Changing a nanobody against a PASTA domain-containing protein from Pseudonocardia

Target, a PASTA domain-containing protein from Pseudonocardia: MPRRRIALALLAVAGIAGCASSGPTWTMPDVVGQNLQAAQDAVQQPTGFEVRVTTRDLSGADRTQVEDVEWRVCTQTPEPGAEITRESMVDLGVVRQAEDC
Starting binder, a nanobody numbered sequentially along its chain: QVQLQESGGGLVQPGGSLRLSCAASGSISSINPMGWYRQTPGNQRELVATISSSGSTYYADSLKGRFTISRENAENTVYLQMNSLKPEDTAIYYCKYVQRLSVGINEDYWGQGTQVTVSS

Folding the sequences together gives this model.
Amino acid sequence: MPRRRIALALLAVAGIAGCASSGPTWTMPDVVGQNLQAAQDAVQQPTGFEVRVTTRDLSGADRTQVEDVEWRVCTQTPEPGAEITRESMVDLGVVRQAEDC
Amino acid sequence: QVQLQESGGGLVQPGGSLRLSCAASGSISSINPMGWYRQTPGNQRELVATISSSGSTYYADSLKGRFTISRENAENTVYLQMNSLKPEDTAIYYCKYVQRLSVGINEDYWGQGTQVTVSS
């Protein structure tokens, strides 16, 4: 009946999923209020453009951001100061410059 | 469909200077971000410097102001001016071009690399 002492070794291996985070980390800047071009640069340049940035049109009209300078960041995920990695999803909620957040 | 041509590498003595250049050509319709990376044997490629489409620059902290990235107007050509070179700067230097296709979607292009060797 000595199967109890074996199970200990196998379960410990499954807990190493965190090793995938050994790459570089960066700090999420505060980009709310900036135009979209400046915000993307602030996030991406320190990372060598390795961190992906997505946007969402907060008006709900799903308009494409063709000229980034014509858009303004109203929300960001993650919050300023958060740790980000290559696997992070950075999301910027945007409106056109003349619109209210 | 973007080709990168790097030049300017070579052998230099400690304390010397080199200027790398990287010209992007092919299906290029706008100015996009570019950067320089370097790699030593047994290590991953490390970021050296980037220049954004707006001209903003970023440098890895380890350079301590010895390197300057710049872009030639009216061209997708970037330079890396390397001053006060040290033996630890010996590496293969790669140019990167980041073609933005849409928000959140980029296509990366890499040069073949140019060897920089700093030794007496």
């Amino acid at each position: 009946m000595p199967r109890r002492r074996i199970a200990l070794a196998l379960l410990a291996v499954a807990g190493i999923a965190g090793c995938a985070s050994s790459g570089p980390t960066w700090t999420m800047p505060d980009v709310v209020g900036q135009n979209l071009q400046a915000a993307q640069d602030a996030v991406q340049q320190p990372t060598g453009f390795e961190v992906r940035v997505t946007t969402r049109d907060l008006s709900g009209a799903d308009r494409t951001q063709v000229e980034d300078v014509e858009w303004r960041v109203c929300t960001q995920t993650p919050e300023p100061g958060a740790e980000i990695t290559r696997e992070s999803m950075v999301d910027l909620g945007v409106v056109r410059q003349a619109e209210d957040c | 469909q973007v080709q990168l041509q790097e030049s300017g590498g070579g052998l230099v003595q400690p304390g010397g200077s080199l200027r790398l250049s990287c010209a992007a050509s092919g299906s290029i319709s706008s100015i996009n971000p570019m950067g320089w990376y370097r790699q030593t044997p047994g290590n991953q490629r490390e970021l050296v410097a980037t220049i954004s489409s707006s001209g903003s620059t970023y440098y890895a902290d380890s350079l301590k102001g010895r390197f300057t990235i710049s872009r030639e107007n009216a061209e997708n050509t970037v330079y890396l001016q390397m001053n006060s070179l040290k033996p630890e700067d010996t590496a293969i230097y790669y140019c990167k071009y980041v073609q933005r296709l849409s928000v959140g979607i980029n296509e990366d292009y890499w040069g073949q690399g140019t060897q920089v060797t700093v030794s007496s």

Every structure here is a computed model, and every binding outcome is judged from such models rather than measured at the bench.

The first variant carries S52L+N106T. The parent sequence, meaning the best design so far, is here the starting binder. Its Ser52, in CDR2, hydrogen-bonds to the target's Asp41 and packs against Gln45; its Asn106, in CDR3, only grazes Gln44. If the binder undergoes S52L+N106T, its complex with the target is predicted to form about as readily, so the parent sequence stays as it is. Leu52 now rests against Asp41, Gln45 and Phe49, while Thr106 just brushes Phe49. Elsewhere, the binder's Arg100 gains a salt bridge with Asp41 but loses its hydrogen bond to Gln40, and Ser54 lets go of Asp41. The likely reading is a trade, with greasy contact and a new charge pair offsetting lost hydrogen bonds.

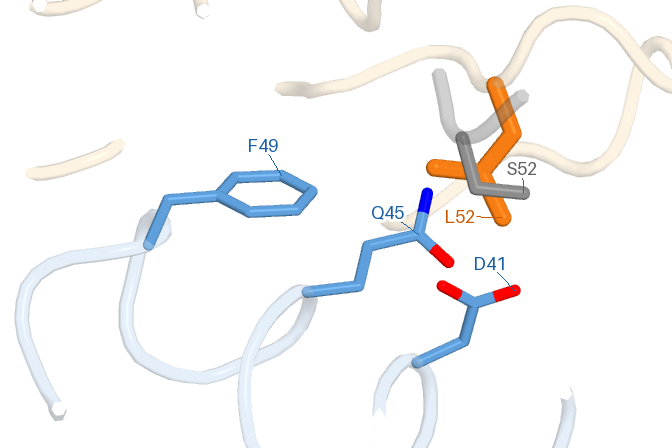
S52L in close-up, with the old side chain gray, the new one orange and the target's Asp41, Gln45 and Phe49 blue. These views use one predicted model apiece and draw its polar contacts as dashes; the text follows the consensus of the predictions, so the two can differ.

The next variant pairs T50S+S52P, both in CDR2. Thr50 hydrogen-bonds to the target's Gln45 and packs against Phe49, and Ser52 makes the contacts with Asp41 and Gln45 described above. Model output for T50S+S52P: impaired predicted binding to the target, and neither mutation is kept. The model settles on no trustworthy placement, so the new contacts cannot be read. Proline has no hydroxyl with which to replace serine's hydrogen bond to Asp41, which may contribute, but the two mutations arrive together and the blame cannot be divided.

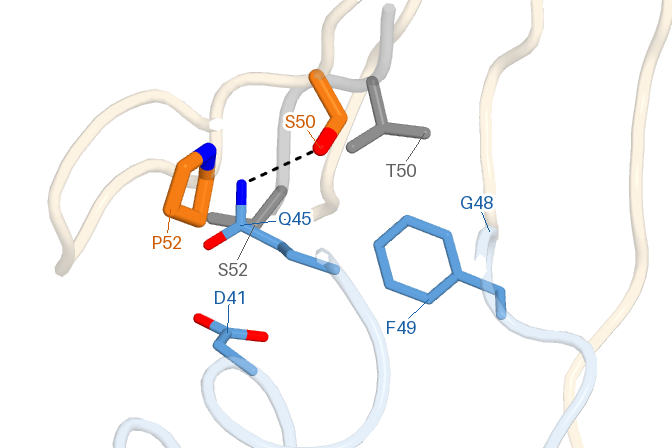
T50S and S52P in close-up, with the target's Asp41, Gln45, Gly48 and Phe49.

Y58V changes a single CDR2 residue. Tyr58 lays its large aromatic side chain against the target's Gln45 and Pro46. Predicted binding verdict, Y58V in the binder: worsened. The parent sequence keeps its tyrosine. No reliable pose emerges for Val58, but valine is much smaller and has no ring, so it probably covers Gln45 and Pro46 less well.

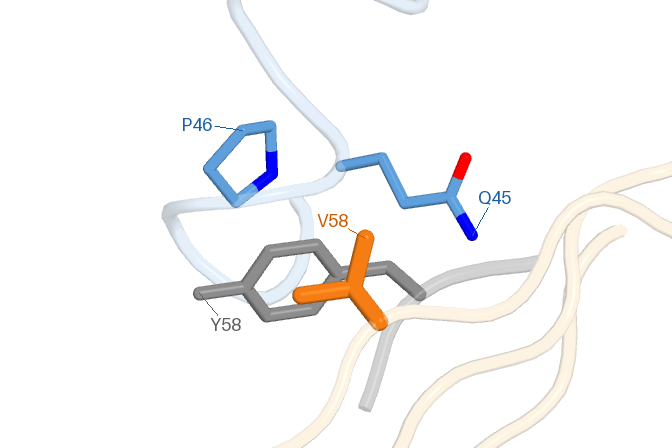
Y58V in close-up, with the target's Gln45 and Pro46.

V103H+N106H places two histidines in CDR3. Val103 packs against the target's Thr54 and Thr55, while Asn106 has only its faint touch on Gln44. The V103H+N106H variant has been scored against the parent sequence, and its predicted binding is judged equivalent; neither histidine is carried forward. His103 hydrogen-bonds to Asp62 and pairs backbone to backbone with Thr55, and the backbone of His106 hydrogen-bonds to Arg52. The binder's Tyr37 also packs on Gly48. Arg100 swaps its hydrogen bond to Gln40 for a salt bridge with Asp41, and Ser54 loses its hydrogen bond to that same aspartate. Gains and losses probably come close to cancelling.

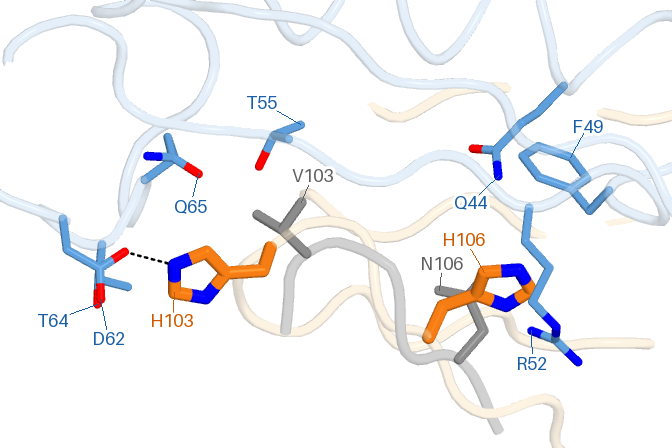
V103H and N106H in close-up, with the target's Gln44, Phe49, Arg52, Thr55, Asp62, Thr64 and Gln65.

T50V tests position 50 by itself. Thr50 still holds Gln45 by a hydrogen bond and leans on Phe49. With T50V, predicted binding weakens, and the threonine stays. The model gives no dependable view of Val50. Valine is close to threonine in size but lacks the hydroxyl, so the loss of a polar partner for Gln45 is the likeliest explanation.

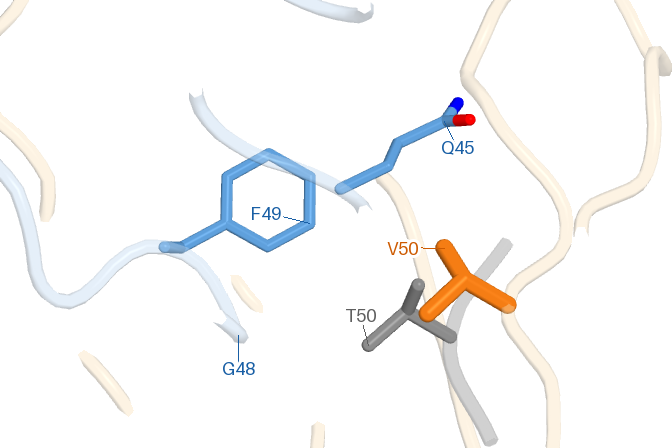
T50V in close-up, with the target's Gln45, Gly48 and Phe49.

T50L+N106D returns to position 50 with a larger side chain and adds a negative charge at 106. The old residues are the same: Thr50 on Gln45 and Phe49, Asn106 barely at Gln44. Applied to the parent sequence, T50L+N106D strongly disfavors binding in the predictions, and it is dropped. Neither new residue has a placement worth interpreting. Leucine is bulkier than threonine and cannot hydrogen-bond through its side chain, which may account for part of the fall; the share due to Asp106 is unknown.

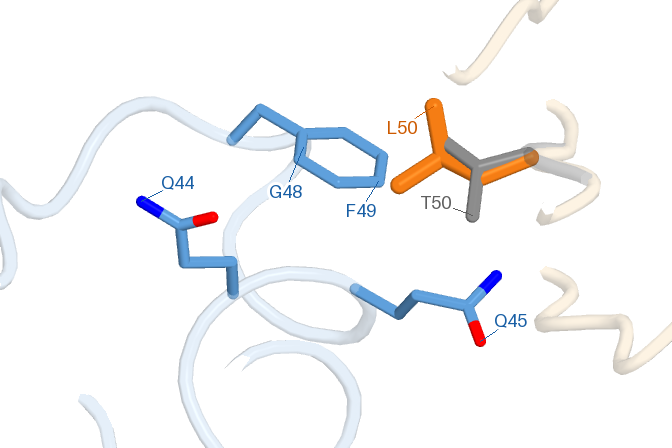
T50L in close-up, laid onto the earlier design's pose, with the target's Gln44, Gln45, Gly48 and Phe49.

S56A trims a CDR2 serine to alanine. Ser56 hydrogen-bonds to the target's Gln45 through its backbone. If the binder undergoes S56A, its complex with the target is predicted to form about as readily, and the parent sequence is unchanged. Ala56 makes the same backbone hydrogen bond. That contact does not depend on the serine hydroxyl, which probably explains why so little changes.

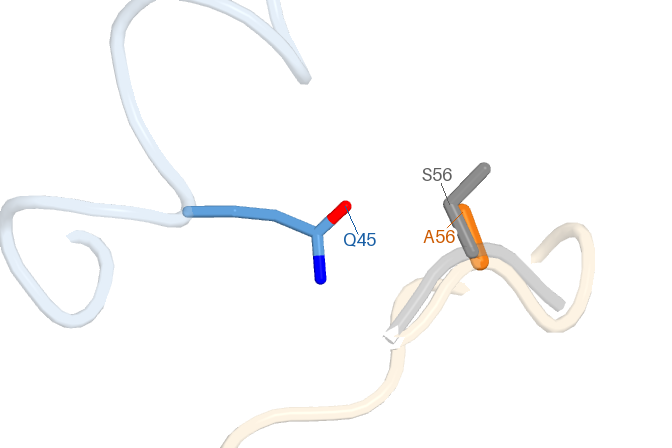
S56A in close-up, with the target's Gln45.

I51F+S54A alters two more CDR2 positions. Ile51 lightly touches the target's Gln45, and Ser54 hydrogen-bonds to Asp41. Model output for I51F+S54A: essentially unaltered predicted binding to the target, so neither mutation is adopted. Phe51 has slight contact with Gln45 and Phe49, and Ala54 with Gln37 and Asp41. Meanwhile the neighboring Ser53 picks up a hydrogen bond to Asp41, the backbone of Thr50 gains one to Gln45, and Arg100 packs on Gln40. The new hydrogen bond from Ser53 may make up for the one lost at Ser54.

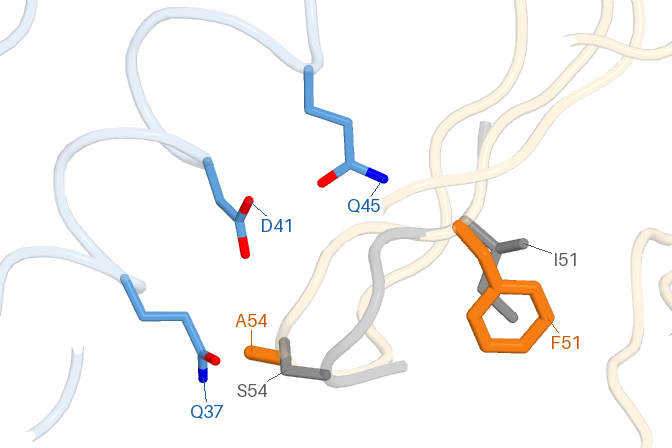
I51F and S54A in close-up, with the target's Gln37, Asp41 and Gln45.

V103Q+G104S changes adjacent CDR3 residues. Val103 packs against the target's Thr54 and Thr55, and the backbone of Gly104 hydrogen-bonds to Arg52. Predicted binding verdict, V103Q+G104S in the binder: improved. Both mutations enter the parent sequence. The contacts do not clearly explain the gain: Gln103 only skims Thr54 and Thr55, and Ser104 lightly meets Arg52, Val53 and Thr54. The backbone of Thr50 gains a hydrogen bond to Gln45, yet Tyr37 loses one to the backbone of Gly48 and Arg100 loses one to Gln40.

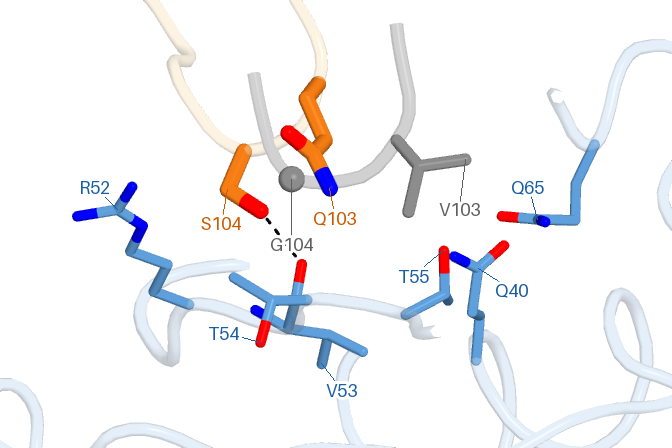
V103Q and G104S in close-up, with the target's Gln40, Arg52, Val53, Thr54, Thr55 and Gln65.

T57L, in CDR2, is made on that updated parent sequence. Thr57 has only marginal contact with the target's Gln45. The T57L variant has been scored against the parent sequence, and its predicted binding is judged equivalent, so Thr57 remains. Leu57 touches Gln45 just as lightly. A residue with so little contact probably has little to lose or gain here.

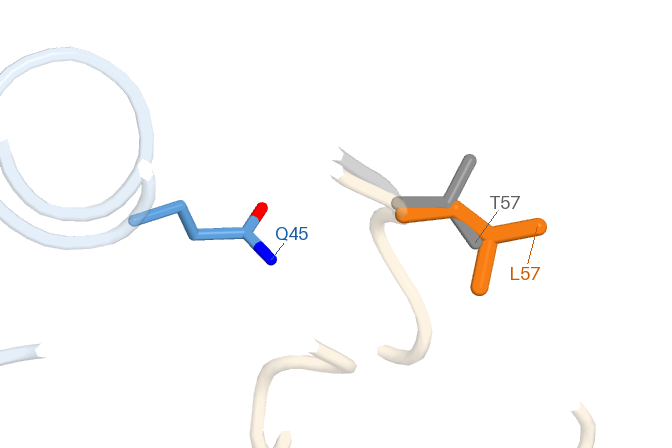
T57L in close-up, with the target's Gln45.

K96T shortens a CDR3 side chain. Lys96 reaches the target with that side chain, hydrogen-bonding to the backbone of Gly48. With K96T, predicted binding weakens greatly, and the lysine is retained. The model offers no firm position for Thr96. Threonine is shorter and uncharged, so it probably cannot replace lysine's hold on Gly48.

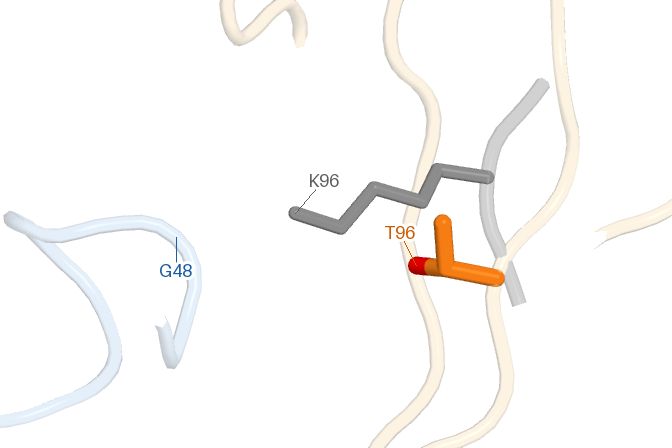
K96T in close-up, with the target's Gly48.

N32R+P33A alters CDR1. Asn32 has no steady contact with the target, while Pro33 packs against Phe49. Applied to the parent sequence, N32R+P33A strongly favors binding in the predictions, and both mutations are carried forward. Arg32 forms a salt bridge with Asp41, hydrogen-bonds to Gln44 and packs on Phe49; Ala33 keeps the contact with Phe49. Tyr37 regains its hydrogen bond to the backbone of Gly48, Arg100 pairs with Asp68, and Gln103 packs on Thr55, though Ser56 loses a hydrogen bond to Asp41. The positive charge placed beside Asp41 is a plausible source of the gain, but no variant separates it from P33A.

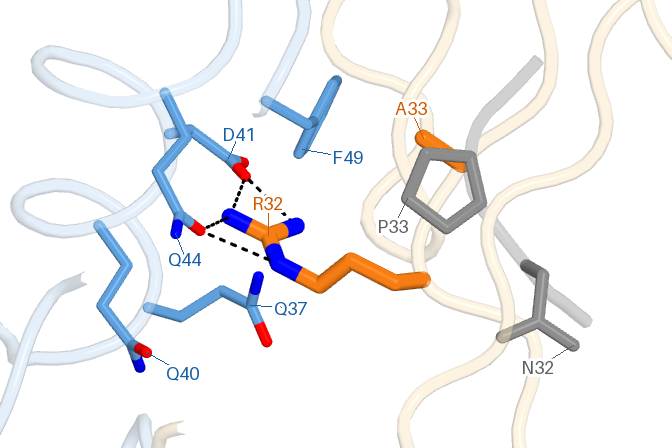
N32R and P33A in close-up, with the target's Gln37, Gln40, Asp41, Gln44 and Phe49.

Q103L+S104A makes both of these CDR3 positions nonpolar. In the parent sequence, Gln103 packs on the target's Thr55 and Ser104 on Thr54. If the binder undergoes Q103L+S104A, its complex with the target is predicted to form less readily, and the polar pair stays. Leu103 still packs on Thr55, but Ala104 has only faint contact with Arg52, Val53 and Thr54. Losing polar side chains beside two threonines may be the cost, shared in unknown parts between the two mutations.

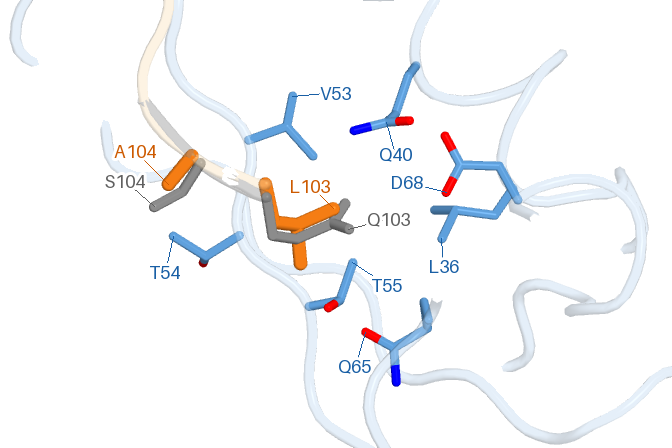
Q103L and S104A in close-up, with the target's Leu36, Gln40, Val53, Thr54, Thr55, Gln65 and Asp68.

S52K+S56A revisits CDR2. Ser52 hydrogen-bonds to Asp41 and packs on Gln45; Ser56 now hydrogen-bonds to Gln45 through both backbone and side chain. Model output for S52K+S56A: severely impaired predicted binding to the target, and both serines are kept. No pose is clear enough to show what Lys52 or Ala56 does. Charge alone would suggest that lysine suits Asp41, so the result remains unexplained. S56A alone was neutral in the earlier parent sequence, which casts some suspicion on Lys52 without settling the matter.

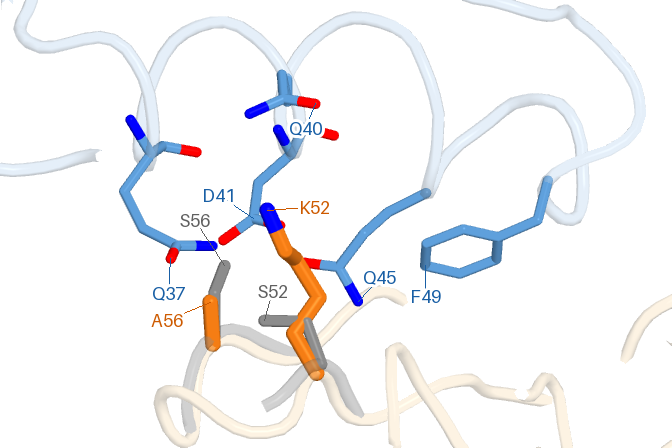
S52K and S56A in close-up, laid onto the earlier design's pose, with the target's Gln37, Gln40, Asp41, Gln45 and Phe49.

R32E+A33Y reworks CDR1. Arg32 holds Asp41 by a salt bridge, hydrogen-bonds to Gln44 and packs on Phe49, where Ala33 also packs. Predicted binding verdict, R32E+A33Y in the binder: much worsened. The parent sequence keeps Arg32 and Ala33. The replacements have no well-defined placement. Glu32 would bring negative charge toward the negative Asp41, a likely penalty, while the much larger Tyr33 may add its own.

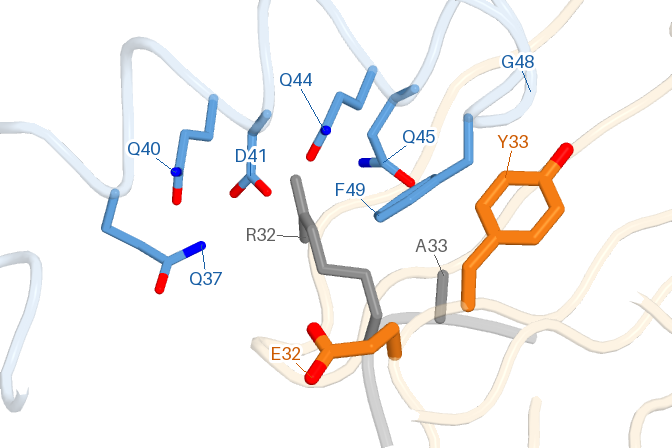
R32E and A33Y in close-up, with the target's Gln37, Gln40, Asp41, Gln44, Gln45, Gly48 and Phe49.

S53N lengthens one CDR2 side chain. Ser53 barely meets the target's Gln37. The S53N variant has been scored against the parent sequence, and its predicted binding is judged better, so the mutation is adopted. Asn53 hydrogen-bonds to Gln37. Its longer, polar side chain probably turns a passing touch into a real contact.

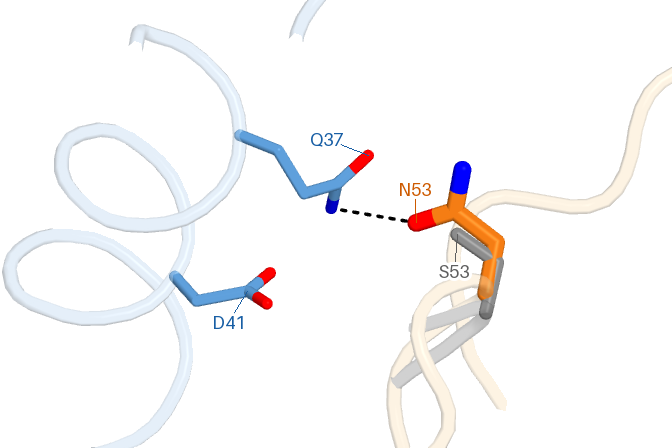
S53N in close-up, with the target's Gln37 and Asp41.

The best design of the series therefore combines N32R, P33A, S53N, V103Q and G104S, and its predicted binding is far better than that of the starting binder.

Final binder: QVQLQESGGGLVQPGGSLRLSCAASGSISSIRAMGWYRQTPGNQRELVATISNSGSTYYADSLKGRFTISRENAENTVYLQMNSLKPEDTAIYYCKYVQRLSQSINEDYWGQGTQVTVSS

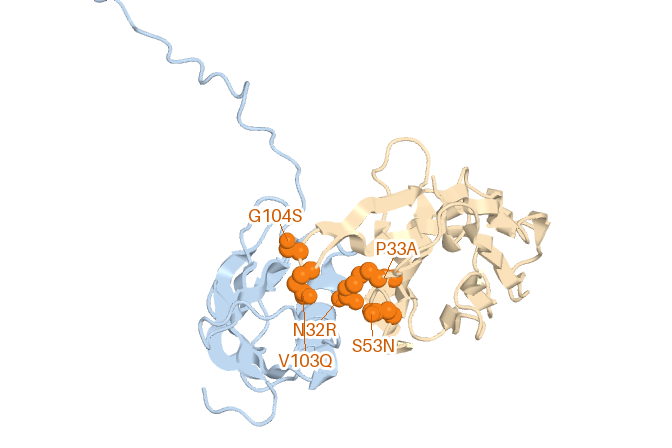
The whole final complex, with the target pale blue, the binder pale orange and the side chains that differ from the start shown as orange spheres.

Taken together, the predictions favor a binder that meets the target's Gln37 to Phe49 stretch with polar and positively charged side chains, plus a few well-placed packing contacts. At position 32, arginine suits Asp41 and glutamate appears to clash with it in charge, although both were tested alongside changes at 33. A small alanine at 33 is compatible with Phe49. Position 50 favors threonine: valine alone is predicted to weaken binding, and serine and leucine also fare badly, though in company. Tyrosine at 58 and lysine at 96 are each supported by a single-mutation variant, the first for its broad aromatic contact with Gln45 and Pro46, the second for its reach to Gly48. Asparagine at 53 gains Gln37.

Position 52 is less settled. Serine is the safe choice, leucine is tolerated alongside N106T, and the variants containing proline or lysine do worse. At 103 and 104, glutamine and serine together are favored beside Thr54 and Thr55, but their separate contributions are unknown. Positions 56 and 57 tolerate the single changes tried, so they offer more freedom. The main things to avoid are negative charge facing Asp41, loss of the hydroxyl at 50, and shortened side chains at 58 and 96. Whether any of these designs truly binds remains unknown.